# A minibinder for a helical face of ribonuclease VapC

The binder covers a mostly helical face of ribonuclease VapC, where exposed leucines, prolines, alanines and a tyrosine lie among acidic residues and arginines. It is a 68-residue minibinder that meets this surface with its second and third helices.

Target sequence: MKYVVDANIILSGLIADSMTRRLLVELEDGLLTPAYVYDEIGAYTEMVSEKAGLSPVGVEELIELLFERIDVVPRPVVLDSLQEAARIMRNTDPDDAVYLAAAIERDAHLWSDDSDYDEQDAVPVARTDDIVERFEQQISEL

Starting binder: DDEDDEEQEEIIERLLRILREYAEHGNDFEVTQAYLDAYAWFADRFPERADEFGDAGAPVLREYVERQ

Folding the sequences together gives this model.
């Protein structure tokens, strides 16, 4: 499976949500995110530093480590579906459209706990509970 | 009707000028956010013409990304 992760999933992994961090590191399925996410999570560096108990430099190092496992969808690729995604998501948070566009372009599932994505059917959505079940199947197959 | 259409077209031109300003001075996050916020705002305000800013603004955003 391929999963586009949104900013909140990445932030949860950064602030020491131990299950989400483990999934981000150990899930064998492909993880994707649009390049937009760097700027979005960058706005939260101070909050992450406080909640994770890391210096701002330590936060940036953890981000770099996580992104070794996450493939970045290039901005031009995201743009190819951004207008369609914005149309679909216009009654929700506009930033949701960026992650939807990336998932459309990569024929991927979305990994998100945001119920705003329940209002669309362009791509399948997996909540963290669904990813936990996926990971449990992964472990049992070993 | 004609006066409403002229008002809406004027609003689209104002939103496009704002988007171009972000494209000249902002980073990719700021430009993308400006496009999406204006799209959502215009679509909510003028639901019968919901996609018109989105259509007009998409080339501006594409040109910005291609220059990067």
């Amino acid at each position: 499976m391929k999963y586009v992760v949104d900013a909140n999933i990445i932030l949860s992994g950064l602030i020491a949500d131990s299950m989400t961090r483990r999934l981000l590191v150990e899930l064998e399925d492909g993880l994707l995110t649009p390049a937009y996410v760097y700027d979005e999570i960058g706005a939260y560096t101070e909050m992450v530093s406080e909640k994770a108990g890391l210096s701002p430099v330590g936060v940036e190092e953890l981000i770099e480590l996580l992104f070794e496992r996450i493939d970045v969808v290039p901005r031009p690729v995201v743009l190819d579906s951004l207008q369609e995604a914005a149309r679909i998501m216009r009654n929700t948070d506009p930033d949701d459209a960026v992650y939807l566009a990336a998932a459309i372009e990569r024929d991927a599932h979305l990994w998100s706990d945001d119920s705003d994505y329940d209002e669309q059917d362009a791509v399948p959505v997996a909540r963290t509970d669904d990813i936990v079940e996926r990971f449990e199947q992964q472990i049992s197959e070993l | 009707d004609d006066e409403d259409d002229e008002e809406q077209e004027e609003i689209i031109e104002r939103l496009l000028r704002i988007l171009r300003e972000y494209a000249e001075h902002g980073n990719d996050f700021e430009v993308t956010q400006a496009y999406l916020d204006a799209y959502a705002w215009f679509a909510d305000r003028f639901p019968e013409r919901a996609d018109e800013f989105g259509d007009a603004g998409a080339p501006v955003l594409r040109e910005y990304v291609e220059r990067q």

All structures and binding effects here are computed, and none has been measured. Each variant is compared with its parent, the best design up to that point.

## T32I and Y35D

The modeled complex suggests that T32I with Y35D greatly loosens binding. In the parent's second helix, Thr32 rests against target Tyr36 and Tyr35 against target Leu82, but the variant cannot be placed reliably. Replacing an aromatic ring with a carboxylate beside a leucine is the more suspect change, though the two are not separated.

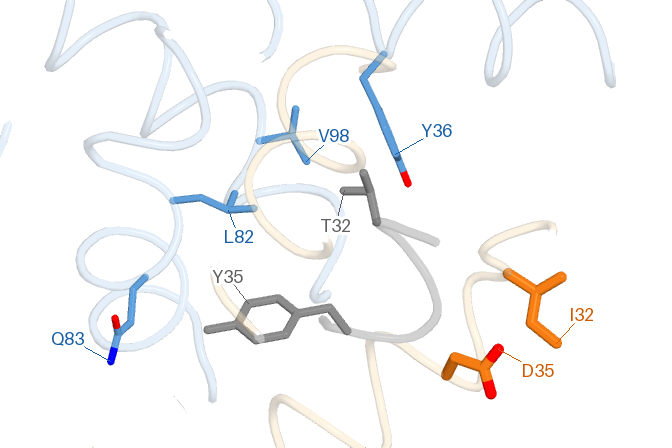
T32I and Y35D overlaid on the parent's pose near target Tyr36 and Leu82, with old side chains gray, new ones orange and target residues blue. Dashes in these pictures mark polar contacts in a single prediction; the text goes by what most predictions agree on, which may be fewer bonds.

## E24D, Q33A, Y35V and V60A

Assuming the binder acquires E24D, Q33A, Y35V and V60A, the complex is predicted to be far less stable. Binder Glu24 and Val60 have no lasting target contact, and Gln33 only grazes target Tyr36 and Asp95. No dependable pose emerges. Valine may be too short to cover target Leu82 as Tyr35 does, but any of the changes could contribute.

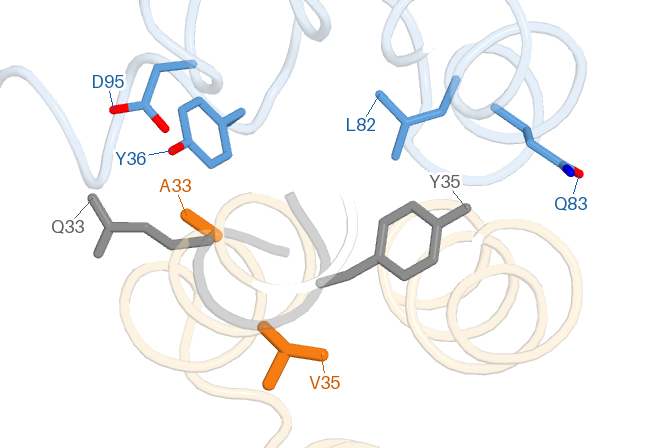
Y35V and Q33A overlaid on the parent's pose, with target Tyr36, Leu82 and Asp95.

## D51N

The predicted effect of D51N is weaker binding. Asp51, in the binder's third helix, lies against target Arg87 and forms a salt bridge with it. Asparagine has nearly the same shape but only brushes target Gln83 and Arg87, so the missing charge probably explains the loss.

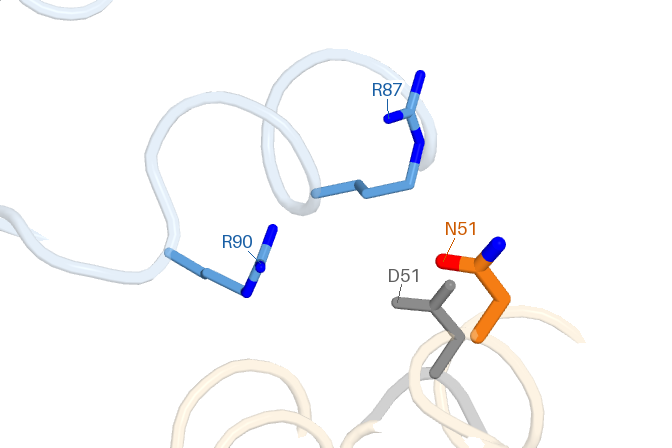
D51N with target Arg87 and Arg90.

## L61M and R62D

According to the structural model, L61M with R62D sharply decreases binding. Both parent residues reach target Leu79 from the third helix, and Arg62 also pairs with target Asp80. The variant's pose is uncertain, but an aspartate here would plausibly turn that attraction into repulsion.

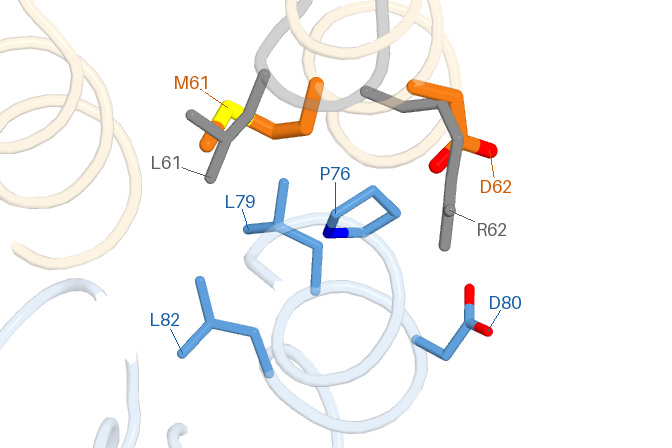
R62D and L61M with target Pro76, Leu79 and Asp80.

## D28Q, L36I, A50W and R62V

Combining D28Q, L36I, A50W and R62V is likely a major setback. It removes the charges that pair binder Asp28 with target Arg75 and binder Arg62 with target Asp80. It also reshapes Leu36, which nestles against target Leu82, Pro94 and Ala97, and adds a bulky ring where Ala50 skims target Arg90. The model finds no convincing arrangement, and the blame cannot be divided.

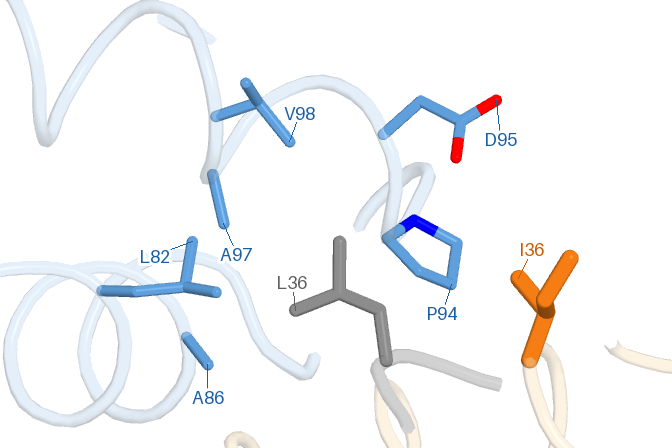
L36I overlaid on the parent's pose, with target Leu82, Pro94 and Ala97.

## E48A

The modeled complex suggests that E48A loosens binding considerably. Glu48 sits in a binder loop with no persistent target contact, yet the variant has no reliable pose. The contacts do not explain this result.

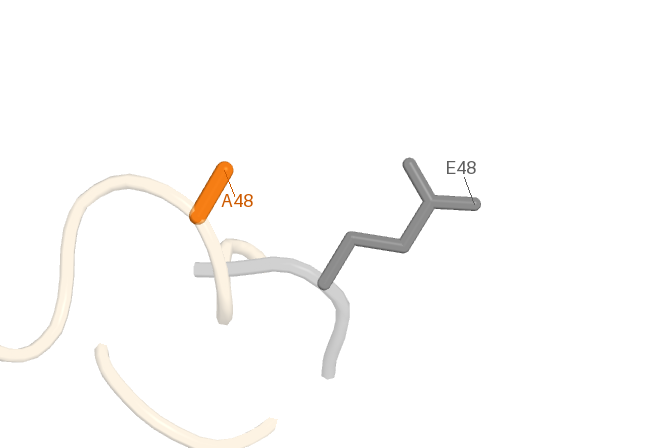
E48A overlaid on the parent's pose, with no target residue close enough to draw.

## Y39L

With Y39L in the binder, the complex is expected to be much less stable. Tyr39, on the second helix, lies across target Ala86 and Arg87, and with leucine the binder no longer docks convincingly. This suggests that hydrophobicity alone is insufficient, and that the ring's reach or flat face matters.

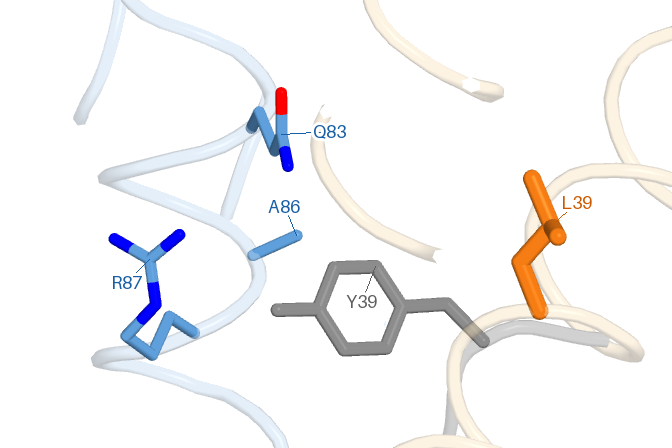
Y39L overlaid on the parent's pose, with target Gln83, Ala86 and Arg87.

## L36Y and R62F

The expected effect of L36Y with R62F is much weaker binding. The variant's placement is unresolved. Tyrosine may crowd the space that binder Leu36 fills among target Leu82, Pro94 and Ala97, while phenylalanine cannot replace Arg62's salt bridge to target Asp80.

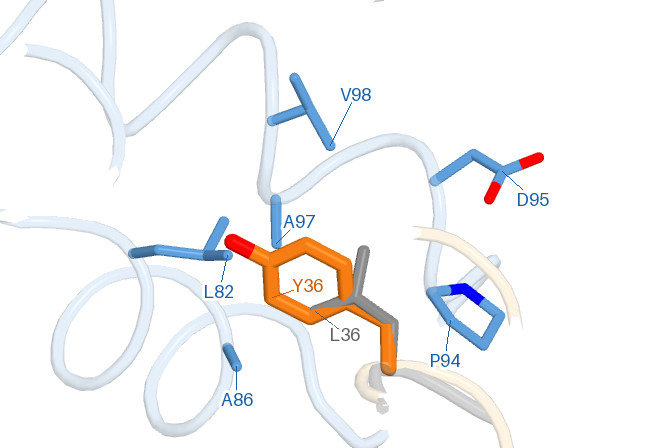
L36Y overlaid on the parent's pose, with target Leu82, Pro94 and Ala97.

## Q33R and A58I

According to the structural model, Q33R with A58I greatly increases binding. Where binder Gln33 made only glancing contact, arginine forms a salt bridge with target Asp95. On the third helix, Ala58 scarcely reached target Gln83, whereas isoleucine settles against both Leu82 and Gln83. Charge pairing and fuller nonpolar packing could each help.

Elsewhere, the backbone of binder Phe29 gains a hydrogen bond to target Asp39, and binder Tyr39 and Ala43 meet target Arg90. Binder Asp51 loses its packing against target Arg87 while keeping the salt bridge, and binder Asp55 loses its hydrogen bond to target Gln83. This variant becomes the parent.

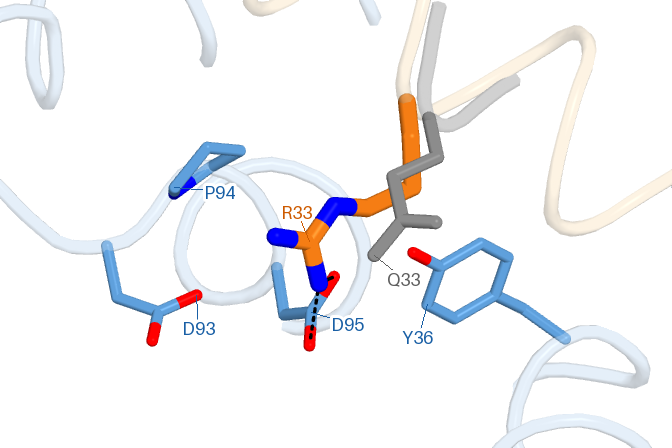
Q33R with target Tyr36, Asp93, Pro94 and Asp95.

## Y35F and L36E

Y35F with L36E is likely a setback. Phenylalanine keeps the contact with target Leu82. Glutamate still touches target Pro94 and Ala97 and hydrogen bonds to the Asp95 backbone, but it gives up Leu82 and Ala86 and brings a negative charge close to Asp95. That makes L36E the likelier cause. Binder Asp37 gains contact with target Pro94 and Asp55 gains hydrogen bonds to target Gln83, while binder Ala43 leaves target Arg90.

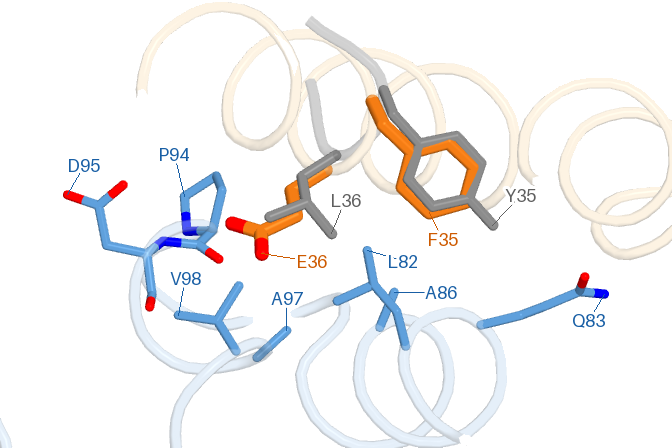
L36E and Y35F with target Leu82, Ala86, Pro94, Asp95 and Ala97.

## L36F, D37V, Y39N and R62F

The modeled complex suggests that L36F, D37V, Y39N and R62F together loosen binding severely. Binder Asp37 hardly meets target Pro94, but the other positions are well engaged. The changes enlarge Leu36, remove the Tyr39 ring from target Ala86, Arg87 and Arg90, and take away Arg62's charge opposite target Asp80. With no trustworthy pose, each remains a possible cause.

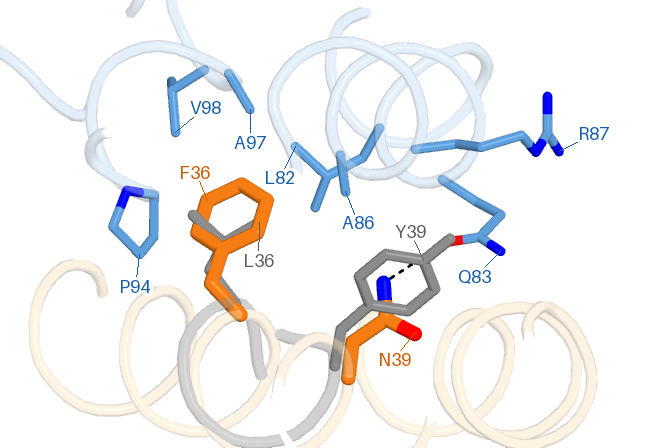
L36F and Y39N with target Leu82, Ala86, Arg87 and Pro94.

## D28H, L36Y, D51P and V65T

Should the binder acquire D28H, L36Y, D51P and V65T, the predicted complex is far less stable. Its geometry is uncertain. The acids that paired with target Arg75 and Arg87 are gone, a ring again replaces binder Leu36, and proline may distort the third helix. Threonine also adds polarity where binder Val65 meets target Arg75, Pro76 and Leu79.

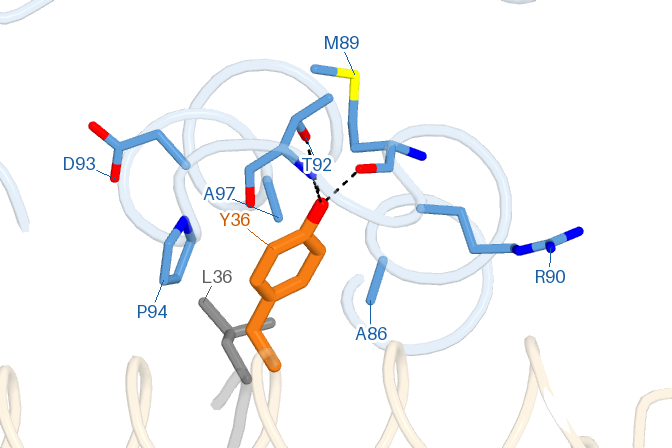
L36Y with target Ala86, Arg90, Pro94 and Ala97.

## I58R

The predicted effect of I58R is much weaker binding. Arginine forms a salt bridge with target Asp80, and binder Asp55 regains its hydrogen bond to target Gln83, but the isoleucine's packing against target Leu82 and Gln83 disappears. The new polar contacts apparently cannot pay for putting a charged side chain at a site suited to a compact, nonpolar one.

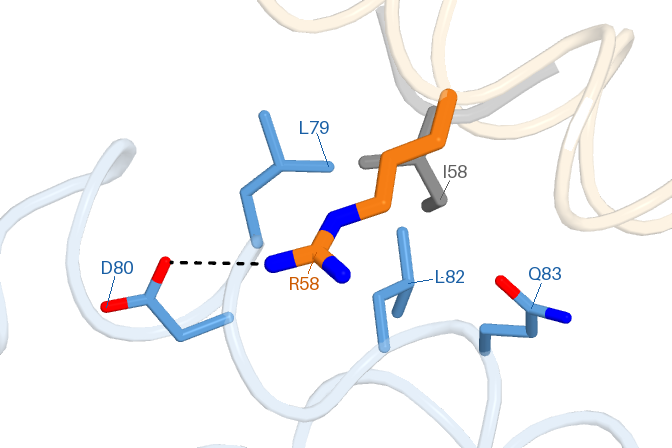
I58R with target Leu79, Asp80, Leu82 and Gln83.

## R33Y, L36F, Y39Q and D51E

According to the structural model, R33Y, L36F, Y39Q and D51E together decrease binding steeply. The binder loses the charge that pairs Arg33 with target Asp95, and both Leu36 and Tyr39 give way to differently shaped side chains. Glutamate keeps Asp51's charge opposite target Arg87 but lengthens its reach. The model cannot settle on a pose, so no single change can be held responsible.

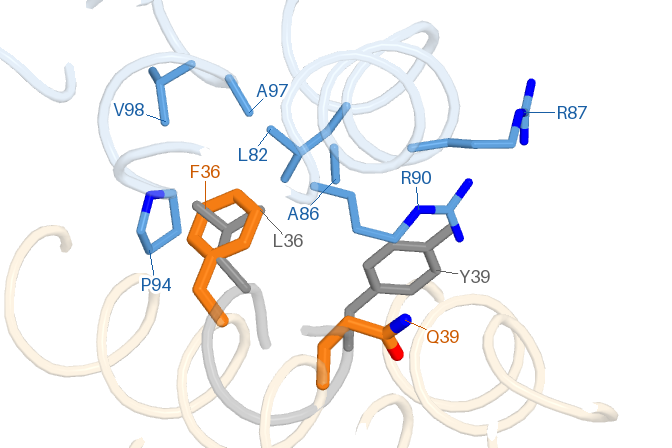
L36F and Y39Q with target Leu82, Ala86, Arg87, Arg90 and Pro94.

## F29R

F29R is likely an improvement. Like the phenylalanine on the binder's second helix, arginine lies along target Tyr36, Asp39 and Glu40 and keeps the backbone hydrogen bond to Asp39, but it adds a salt bridge to target Asp95. Binder Arg33 now also pairs with target Asp93, although binder Ala43 loses touch with target Arg90. Arginine probably suits this acidic region because its long chain preserves packing while supplying the opposite charge. This variant becomes the parent.

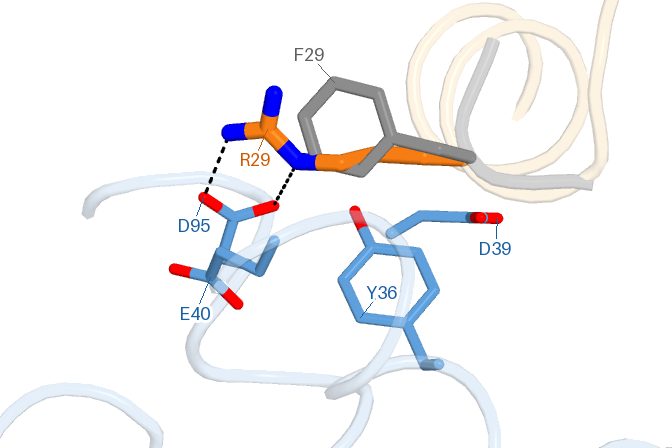
F29R with target Tyr36, Asp39, Glu40 and Asp95.

## D28E

The modeled complex suggests that D28E leaves binding essentially unchanged. Either acid rests against target Arg75 and forms a salt bridge with it, and either sits near the like charge of target Asp39. Binder Arg29 loses its backbone hydrogen bond to Asp39, at no evident cost. The parent is retained.

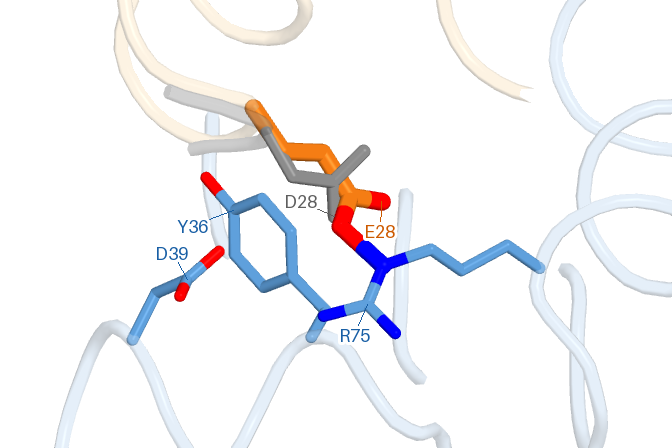
D28E with target Tyr36, Asp39 and Arg75.

## D28E, T32I, D37K and P59A

Assuming the binder acquires D28E, T32I, D37K and P59A, the complex is predicted to be more stable. Glu28 keeps the aspartate's contacts, and Ile32 offers target Tyr36 a more nonpolar surface than threonine did. Lys37 rests on target Pro94, which the aspartate only skimmed, and its positive charge may suit the flanking Asp93 and Asp95. Position 59 stays clear of the target, but replacing proline could steady the third helix, where Asp55 gains a backbone hydrogen bond to target Gln83.

D28E alone made little difference, so the gain probably involves the other changes, though none is isolated. That Ile32 is accommodated here also points to Y35D as the trouble in the first variant. All four changes are kept.

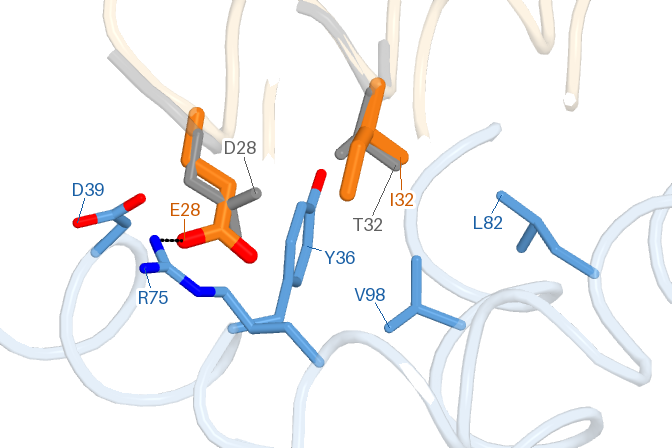
D28E and T32I with target Tyr36, Asp39 and Arg75.

## What the target wants from a binder

That last variant is the best overall, carrying D28E, F29R, T32I, Q33R, D37K, A58I and P59A. It is predicted to bind far better than the starting design, with a confidently modeled interface.

Final binder: DDEDDEEQEEIIERLLRILREYAEHGNEREVIRAYLKAYAWFADRFPERADEFGDAGIAVLREYVERQ

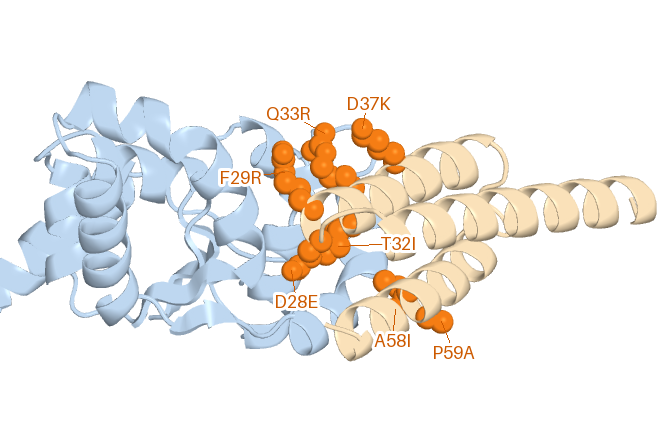
The final complex, with the target pale blue, the binder pale orange and side chains that differ from the start as orange spheres.

The predictions favor a nonpolar center around target Leu79, Leu82 and Pro94. Binder Leu36 and Ile58 fill it, with a ring at position 35 on Leu82 and with Leu61 and Val65 covering Leu79. Binder Tyr39 spans target Ala86 and Arg87, and Ile32 meets target Tyr36.

Around that center, they favor complementary charges: arginines at binder positions 29 and 33 for the acidic patch around target Asp95, Arg62 for target Asp80, and either acid at 28 for target Arg75. Binder Asp51 is worth keeping too, although in the final model its contact is a hydrogen bond to target Gln83.

The predictions argue against putting charge at binder positions 35, 36 or 58, and against giving up the ring at 39. Every variant that replaced Leu36 or Arg62 fared worse, though always alongside other changes. Even a residue away from the interface can matter, as the loop's Glu48 suggests.